Engineer: Which surface of the target does this nanobody cover?

Analyst: It covers a patch of strands and loops, bordered by helices, on peptidase M23 from Bacillus. All structures and outcomes here are in silico predictions, not measurements.

Engineer: Here are the sequences, each numbered sequentially, without antibody numbering.

Target: MIHTIRSLILLAYCALVINIQFNLEADKTTNRQIKNAADIAVHDASIALNRSELADGKVVFDPKKAEEYFNSSLSKNLNLKGSSSNFQPVKSSFYKTAVKLEKLVFIDDNTVGISFPFVYKDPDFHIREELHGPSVLAVITTDSPRYFAGDSTKITRAAVYEYKK

Starting nanobody: QVQLQESGGGLVQAGGSLRLSCAASGNLSDFSSVGWYRQAPGKEREFVAGILEENIYYADSVKGRFTISRDNAKNTVYLQMNSLKPEDTAVYYCAAKSRTESGLYWGQGTQVTVSS

How do they meet?

Analyst: The binder's CDR2 lies on the target's strands, with Leu52 against target Ile107, Thr111, Phe118 and Tyr120. Binder Ser33 and Tyr37 hold target Val112, while CDR3 reaches target Asn50, Asp108 and Asn110.

Engineer: What does S98G in CDR3 do?

Analyst: Computed binding stays level. Neither serine nor glycine has a steady target contact, so the parent sequence is kept.

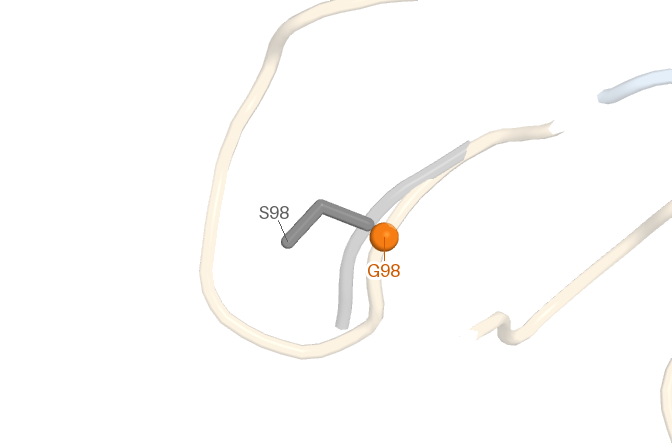
S98G has no target residue close enough to draw; close-ups show old side chains gray, new ones orange and target residues blue. Only one of the repeated predictions is pictured each time, with dashes for its possible hydrogen bonds; the discussion ignores those that don't recur across predictions.

Engineer: And Y57Q/T100S?

Analyst: Computed binding hardly moves. In CDR2, Gln57 keeps the tyrosine's contact with target Phe118 and adds a hydrogen bond to the target's Ser115 backbone. Position 100 in CDR3 only grazes target Pro63 either way. Neither substitution is kept.

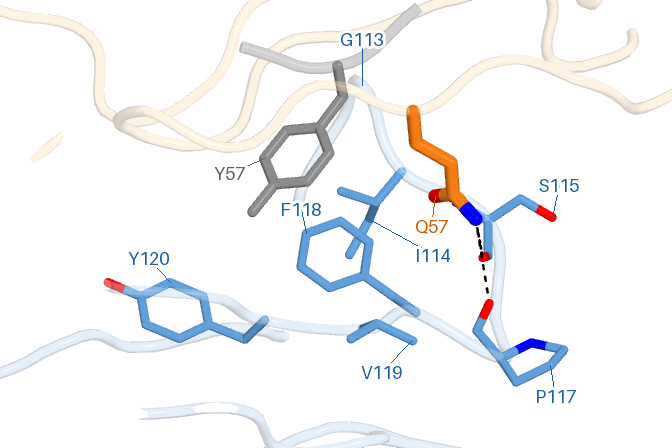
Y57Q beside target Ser115 and Phe118.

Engineer: What about N55D/S98R?

Analyst: There is no real change in computed binding, and the parent sequence stays. Asp55 loses the asparagine's hydrogen bond to the target's Lys121 backbone, suggesting that bond is dispensable. Arg98 finds no lasting partner.

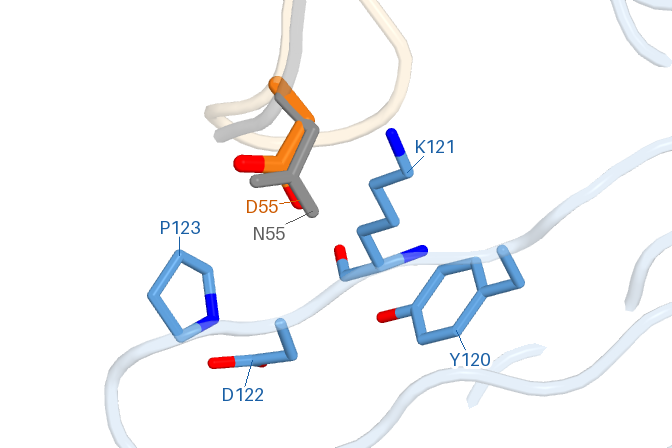
N55D near target Lys121 and Asp122.

Engineer: How does L52F/T100S fare?

Analyst: Computed binding goes up, making this the parent sequence. Phe52 keeps the leucine's contacts and also reaches target Val105, while Ser100 still skims target Pro63 and Lys64. Fuller coverage of a hydrophobic patch is a plausible cause, but this step doesn't separate the substitutions.

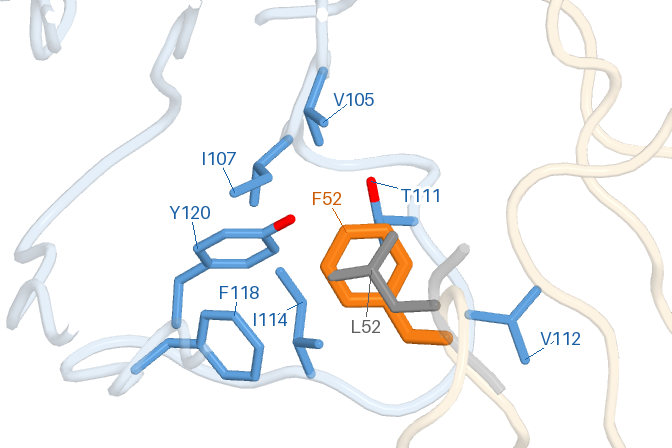
L52F among target Val105, Ile107, Phe118 and Tyr120.

Engineer: What happens with G35R/K97W?

Analyst: Computed binding goes down sharply, and the pair is dropped. No reliable pose emerges. In the parent sequence, Gly35 of CDR1 sits just by target Val112, and Lys97 of CDR3 forms a salt bridge with target Asp108. Either bulky replacement might crowd the interface.

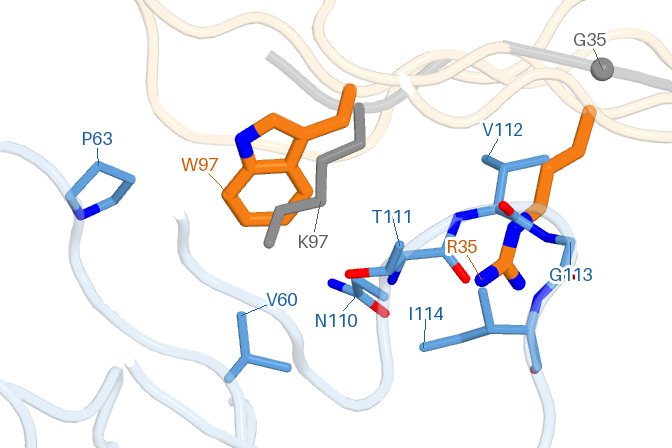
G35R/K97W laid onto the earlier pose, near target Asn110 and Val112.

Engineer: And G103L in CDR3?

Analyst: Computed binding holds steady. Glycine brushes target Asn110, and leucine merely brushes that and target Glu53, probably burying little. It isn't kept.

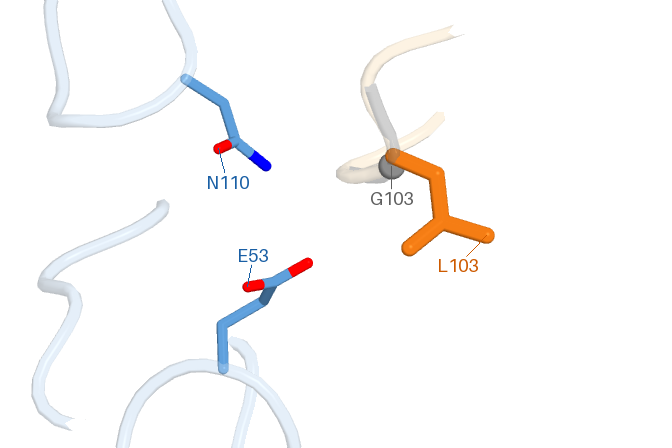
G103L near target Glu53 and Asn110.

Engineer: What does K97Q do?

Analyst: It leaves computed binding about the same. Glutamine replaces the salt bridge with hydrogen bonds to target Asp108 and Thr111, and still rests against target Asn110. A neutral polar group apparently serves too, though Lys97 stays.

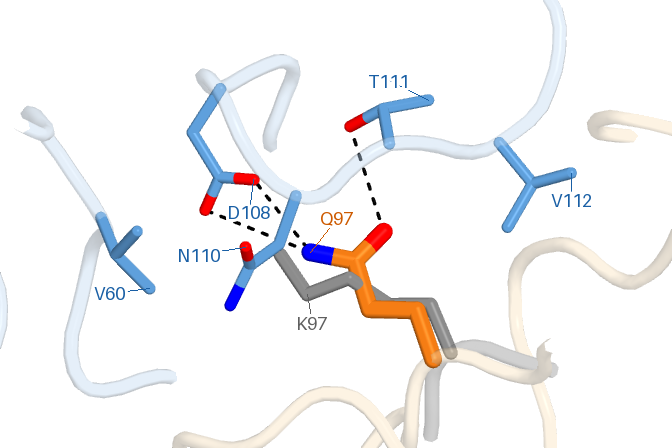
K97Q with target Asp108, Asn110 and Thr111.

Engineer: How about Y57W/S102A?

Analyst: Computed binding is essentially unchanged, so neither is adopted. Trp57 stays on target Phe118 and adds a hydrogen bond to the target's Gly113 backbone. In CDR3, Ala102 loses serine's hydrogen bond to target Asn50 but keeps the packing there and the backbone bond to target Asn110.

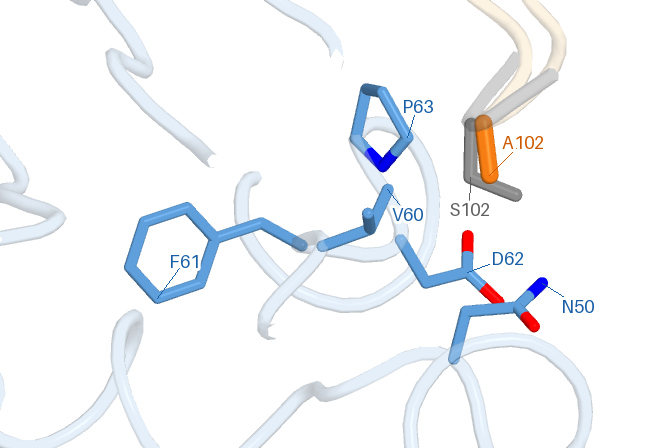
S102A near target Asn50 and Val60.

Engineer: What comes of S33V/S100L/S102W?

Analyst: Down goes computed binding, by a wide margin, and the variant is discarded. It has no dependable pose. Valine lacks the hydroxyl with which Ser33 can bond to the target's Val112 backbone, and both CDR3 substitutions add bulk, but the cause can't be singled out.

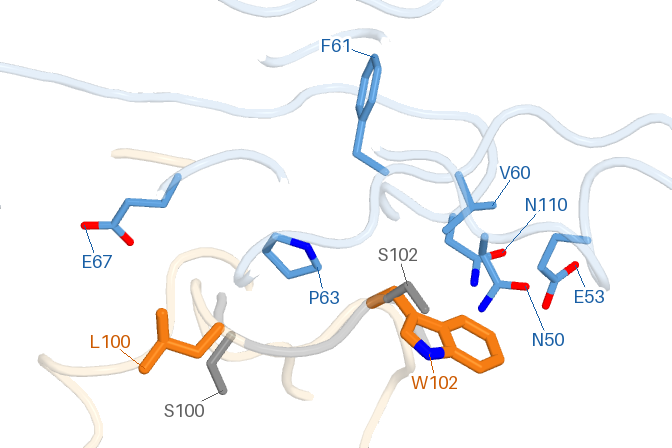
S100L/S102W with target Asn50, Val60 and Pro63.

Engineer: And Y57H?

Analyst: Computed binding barely shifts. Histidine lies against target Phe118 as tyrosine does, so a smaller ring seems sufficient. Tyr57 remains.

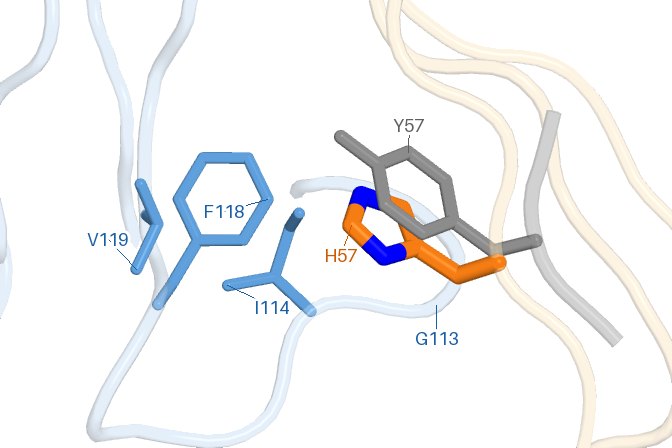
Y57H beside target Phe118.

Engineer: What about F52P/E101I?

Analyst: This step makes no clear difference to computed binding and isn't kept. Pro52 retains only target Phe118 from the phenylalanine's patch, and position 101 in CDR3 still grazes target Pro63. New contacts, including binder Glu53 on target Val105 and binder Asn55 on target Lys121, may compensate.

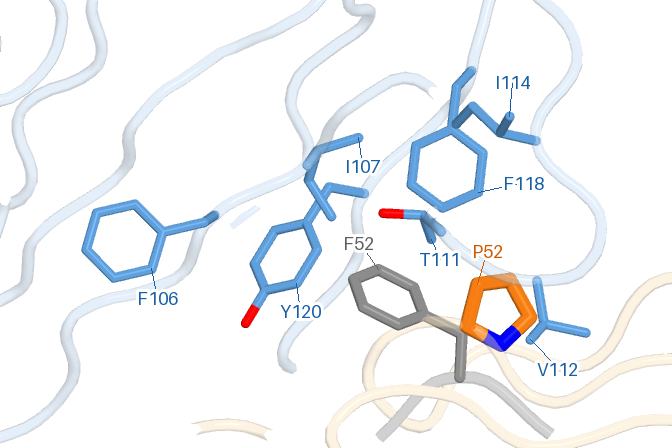
F52P with target Ile107, Phe118 and Tyr120.

Engineer: How does F52Y/N55S/S102E turn out?

Analyst: Computed binding goes far down, and the parent sequence stands. Without a trustworthy pose, I can only infer why. Tyr52 might push a hydroxyl into the hydrophobic patch, or Glu102 might be repelled by target Glu53 and Asp62. Ser55 replaces an asparagine that now makes little contact.

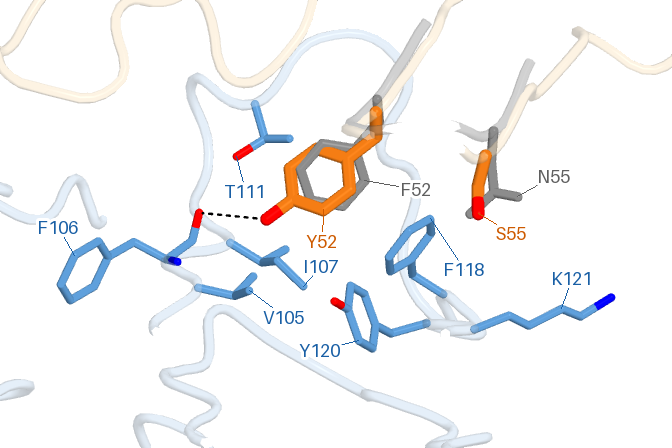
F52Y/N55S near target Ile107, Tyr120 and Lys121.

Engineer: And S100F/S102T?

Analyst: Computed binding goes down, so both are dropped. Phe100 only skims target Pro63 and Lys64, like serine. Thr102 keeps serine's bonds to target Asn50 and Asn110 and adds contact with target Asp62. These contacts don't explain the loss.

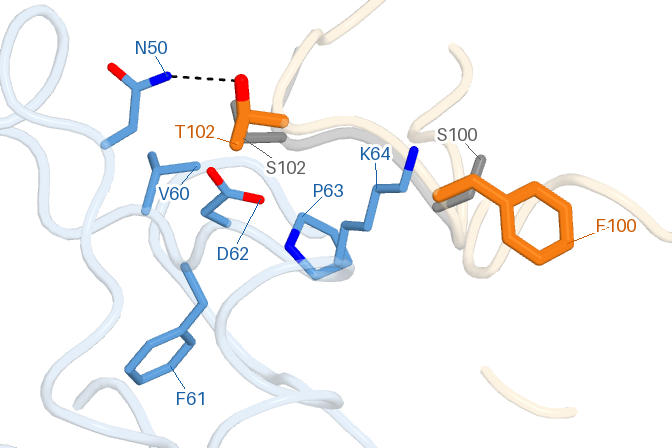
S100F/S102T near target Asn50, Asp62 and Pro63.

Engineer: What does R99Y/S102Y/G103K do?

Analyst: With these CDR3 substitutions computed binding goes up, and all enter the parent sequence. Tyr102 gives up serine's hydrogen bond to target Asn50 but spreads across target Asn50, Glu53 and Val60. Tyr99 and Lys103 remain marginal, by target Pro63 and Asn110 respectively. Elsewhere, binder Glu53 gains a salt bridge to target Lys103 and a hydrogen bond to target Tyr120, while binder Lys97 loses its salt bridge. The tyrosine's broader packing may help, though this step doesn't isolate it.

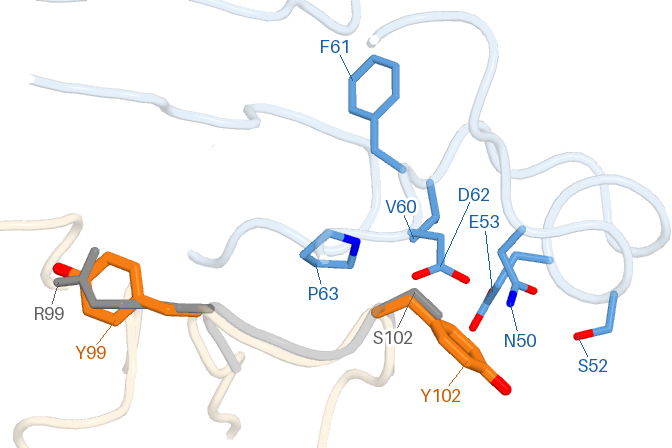
R99Y/S102Y with target Asn50, Glu53, Val60 and Pro63.

Engineer: How about Y57T/A96T/L104F?

Analyst: Computed binding goes down steeply, and none is retained. Thr57 still meets target Phe118. In CDR3, Thr96 grazes target Val112 as alanine does, and Phe104 adds Val112 to leucine's contact with target Asn110. However, binder Ser33 loses its packing on Val112, and binder Tyr102 leaves target Asn50 and Glu53. Added bulk may be displacing the loops.

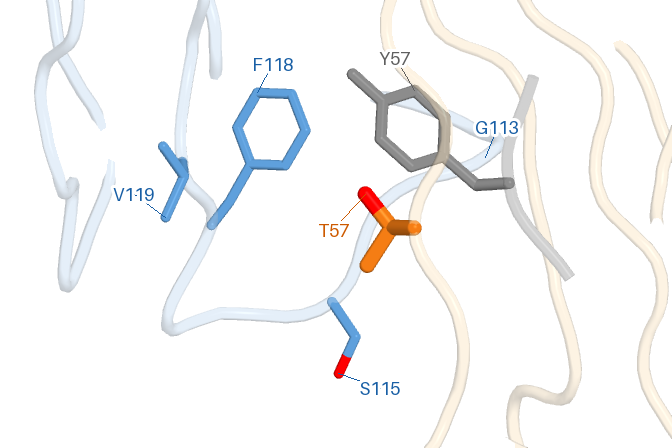
Y57T beside target Phe118.

Engineer: And Y102L?

Analyst: On its own, it sends computed binding down. Leucine touches only target Pro63, losing the packing on target Asn50, Glu53 and Val60 and the backbone bond to target Asn110. That suggests tyrosine helps seat CDR3, and Tyr102 stays.

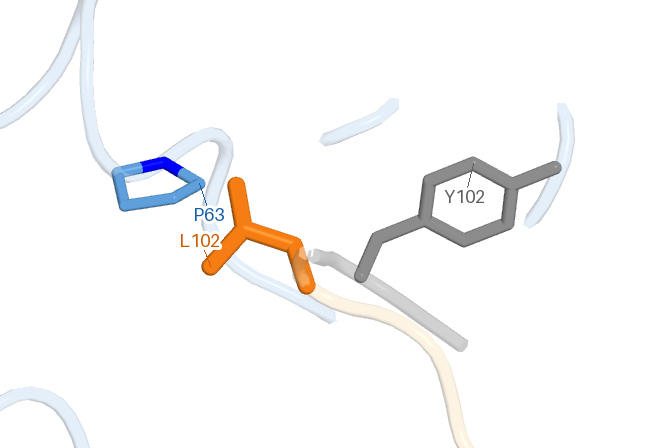
Y102L near target Pro63, with the old binder laid onto the new pose.

Engineer: What happens with F52L?

Analyst: Computed binding goes up, and leucine returns to the parent sequence. By now Phe52 touches target Ile114 instead of Val105. Leucine gives up Ile114 but keeps target Ile107, Thr111, Phe118 and Tyr120. Binder Tyr37 and Tyr57 gain hydrogen bonds to the target backbone at Gly113 and Val112 respectively. The smaller residue may let its neighbors settle, so the preferred size seems to depend on the rest of the binder.

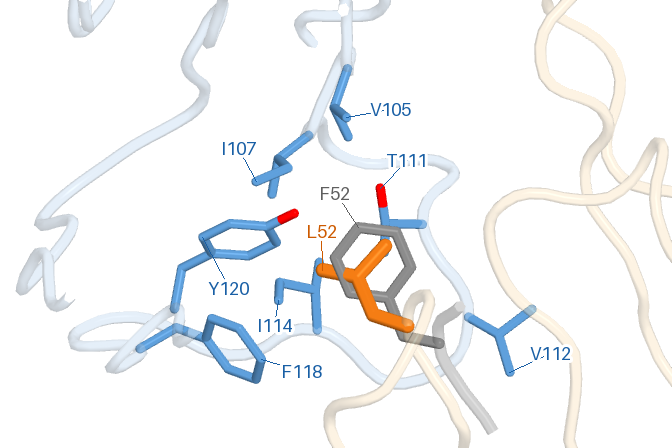
F52L among target Ile107, Thr111, Phe118 and Tyr120.

Engineer: And E54T in CDR2?

Analyst: Computed binding goes up with this substitution, which is kept. Glu54 has no steady contact, and threonine only brushes target Lys121 and Pro123. Binder Glu53 gains packing on target Tyr120, while binder Tyr57 loses its packing on target Val112. In the starting design Glu54 lies near target Asp124, so removing a repelling charge may be what helps.

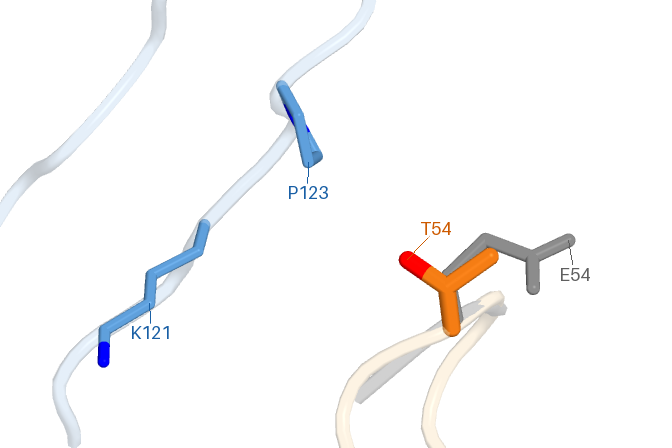
E54T near target Lys121 and Pro123.

Engineer: Which design is best overall?

Analyst: The one carrying E54T/R99Y/T100S/S102Y/G103K. Its computed binding is far above the starting design's, and its interface is confidently predicted.

Final nanobody: QVQLQESGGGLVQAGGSLRLSCAASGNLSDFSSVGWYRQAPGKEREFVAGILETNIYYADSVKGRFTISRDNAKNTVYLQMNSLKPEDTAVYYCAAKSYSEYKLYWGQGTQVTVSS

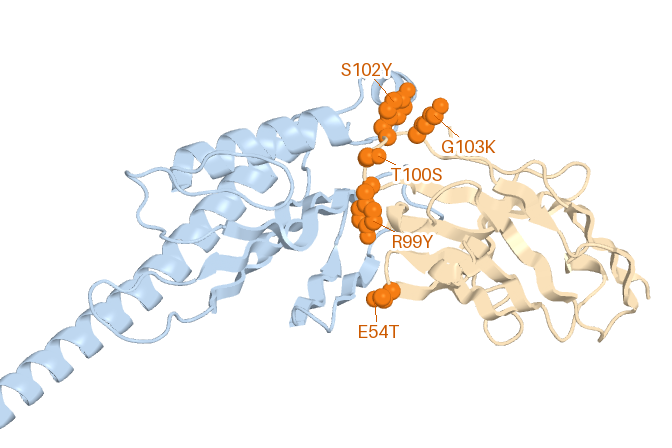
The final complex, with the target pale blue, the binder pale orange and side chains that differ from the start as orange spheres.

Engineer: So what does this target want from a binder?

Analyst: The predictions favor a hydrophobic residue at binder position 52, leucine in the final setting, against target Ile107, Phe118 and Tyr120. They favor tyrosine at 102 across target Asn50, Glu53 and Val60, and neutral threonine over glutamate at 54.

In the final model, binder Ser33, Tyr37, Phe47 and Tyr57 hold the target's Val112 and Gly113 loop, although 57 also tolerates histidine. Binder Glu53 pairs with target Lys103, and binder Tyr99 rests on target Val105. Position 97 suits a polar partner for target Asp108, either lysine or glutamine.

The predictions disfavor leucine in place of Tyr102. They also caution against combinations that add bulk around target Val112 and Asn110, though no single substitution can be blamed for those losses.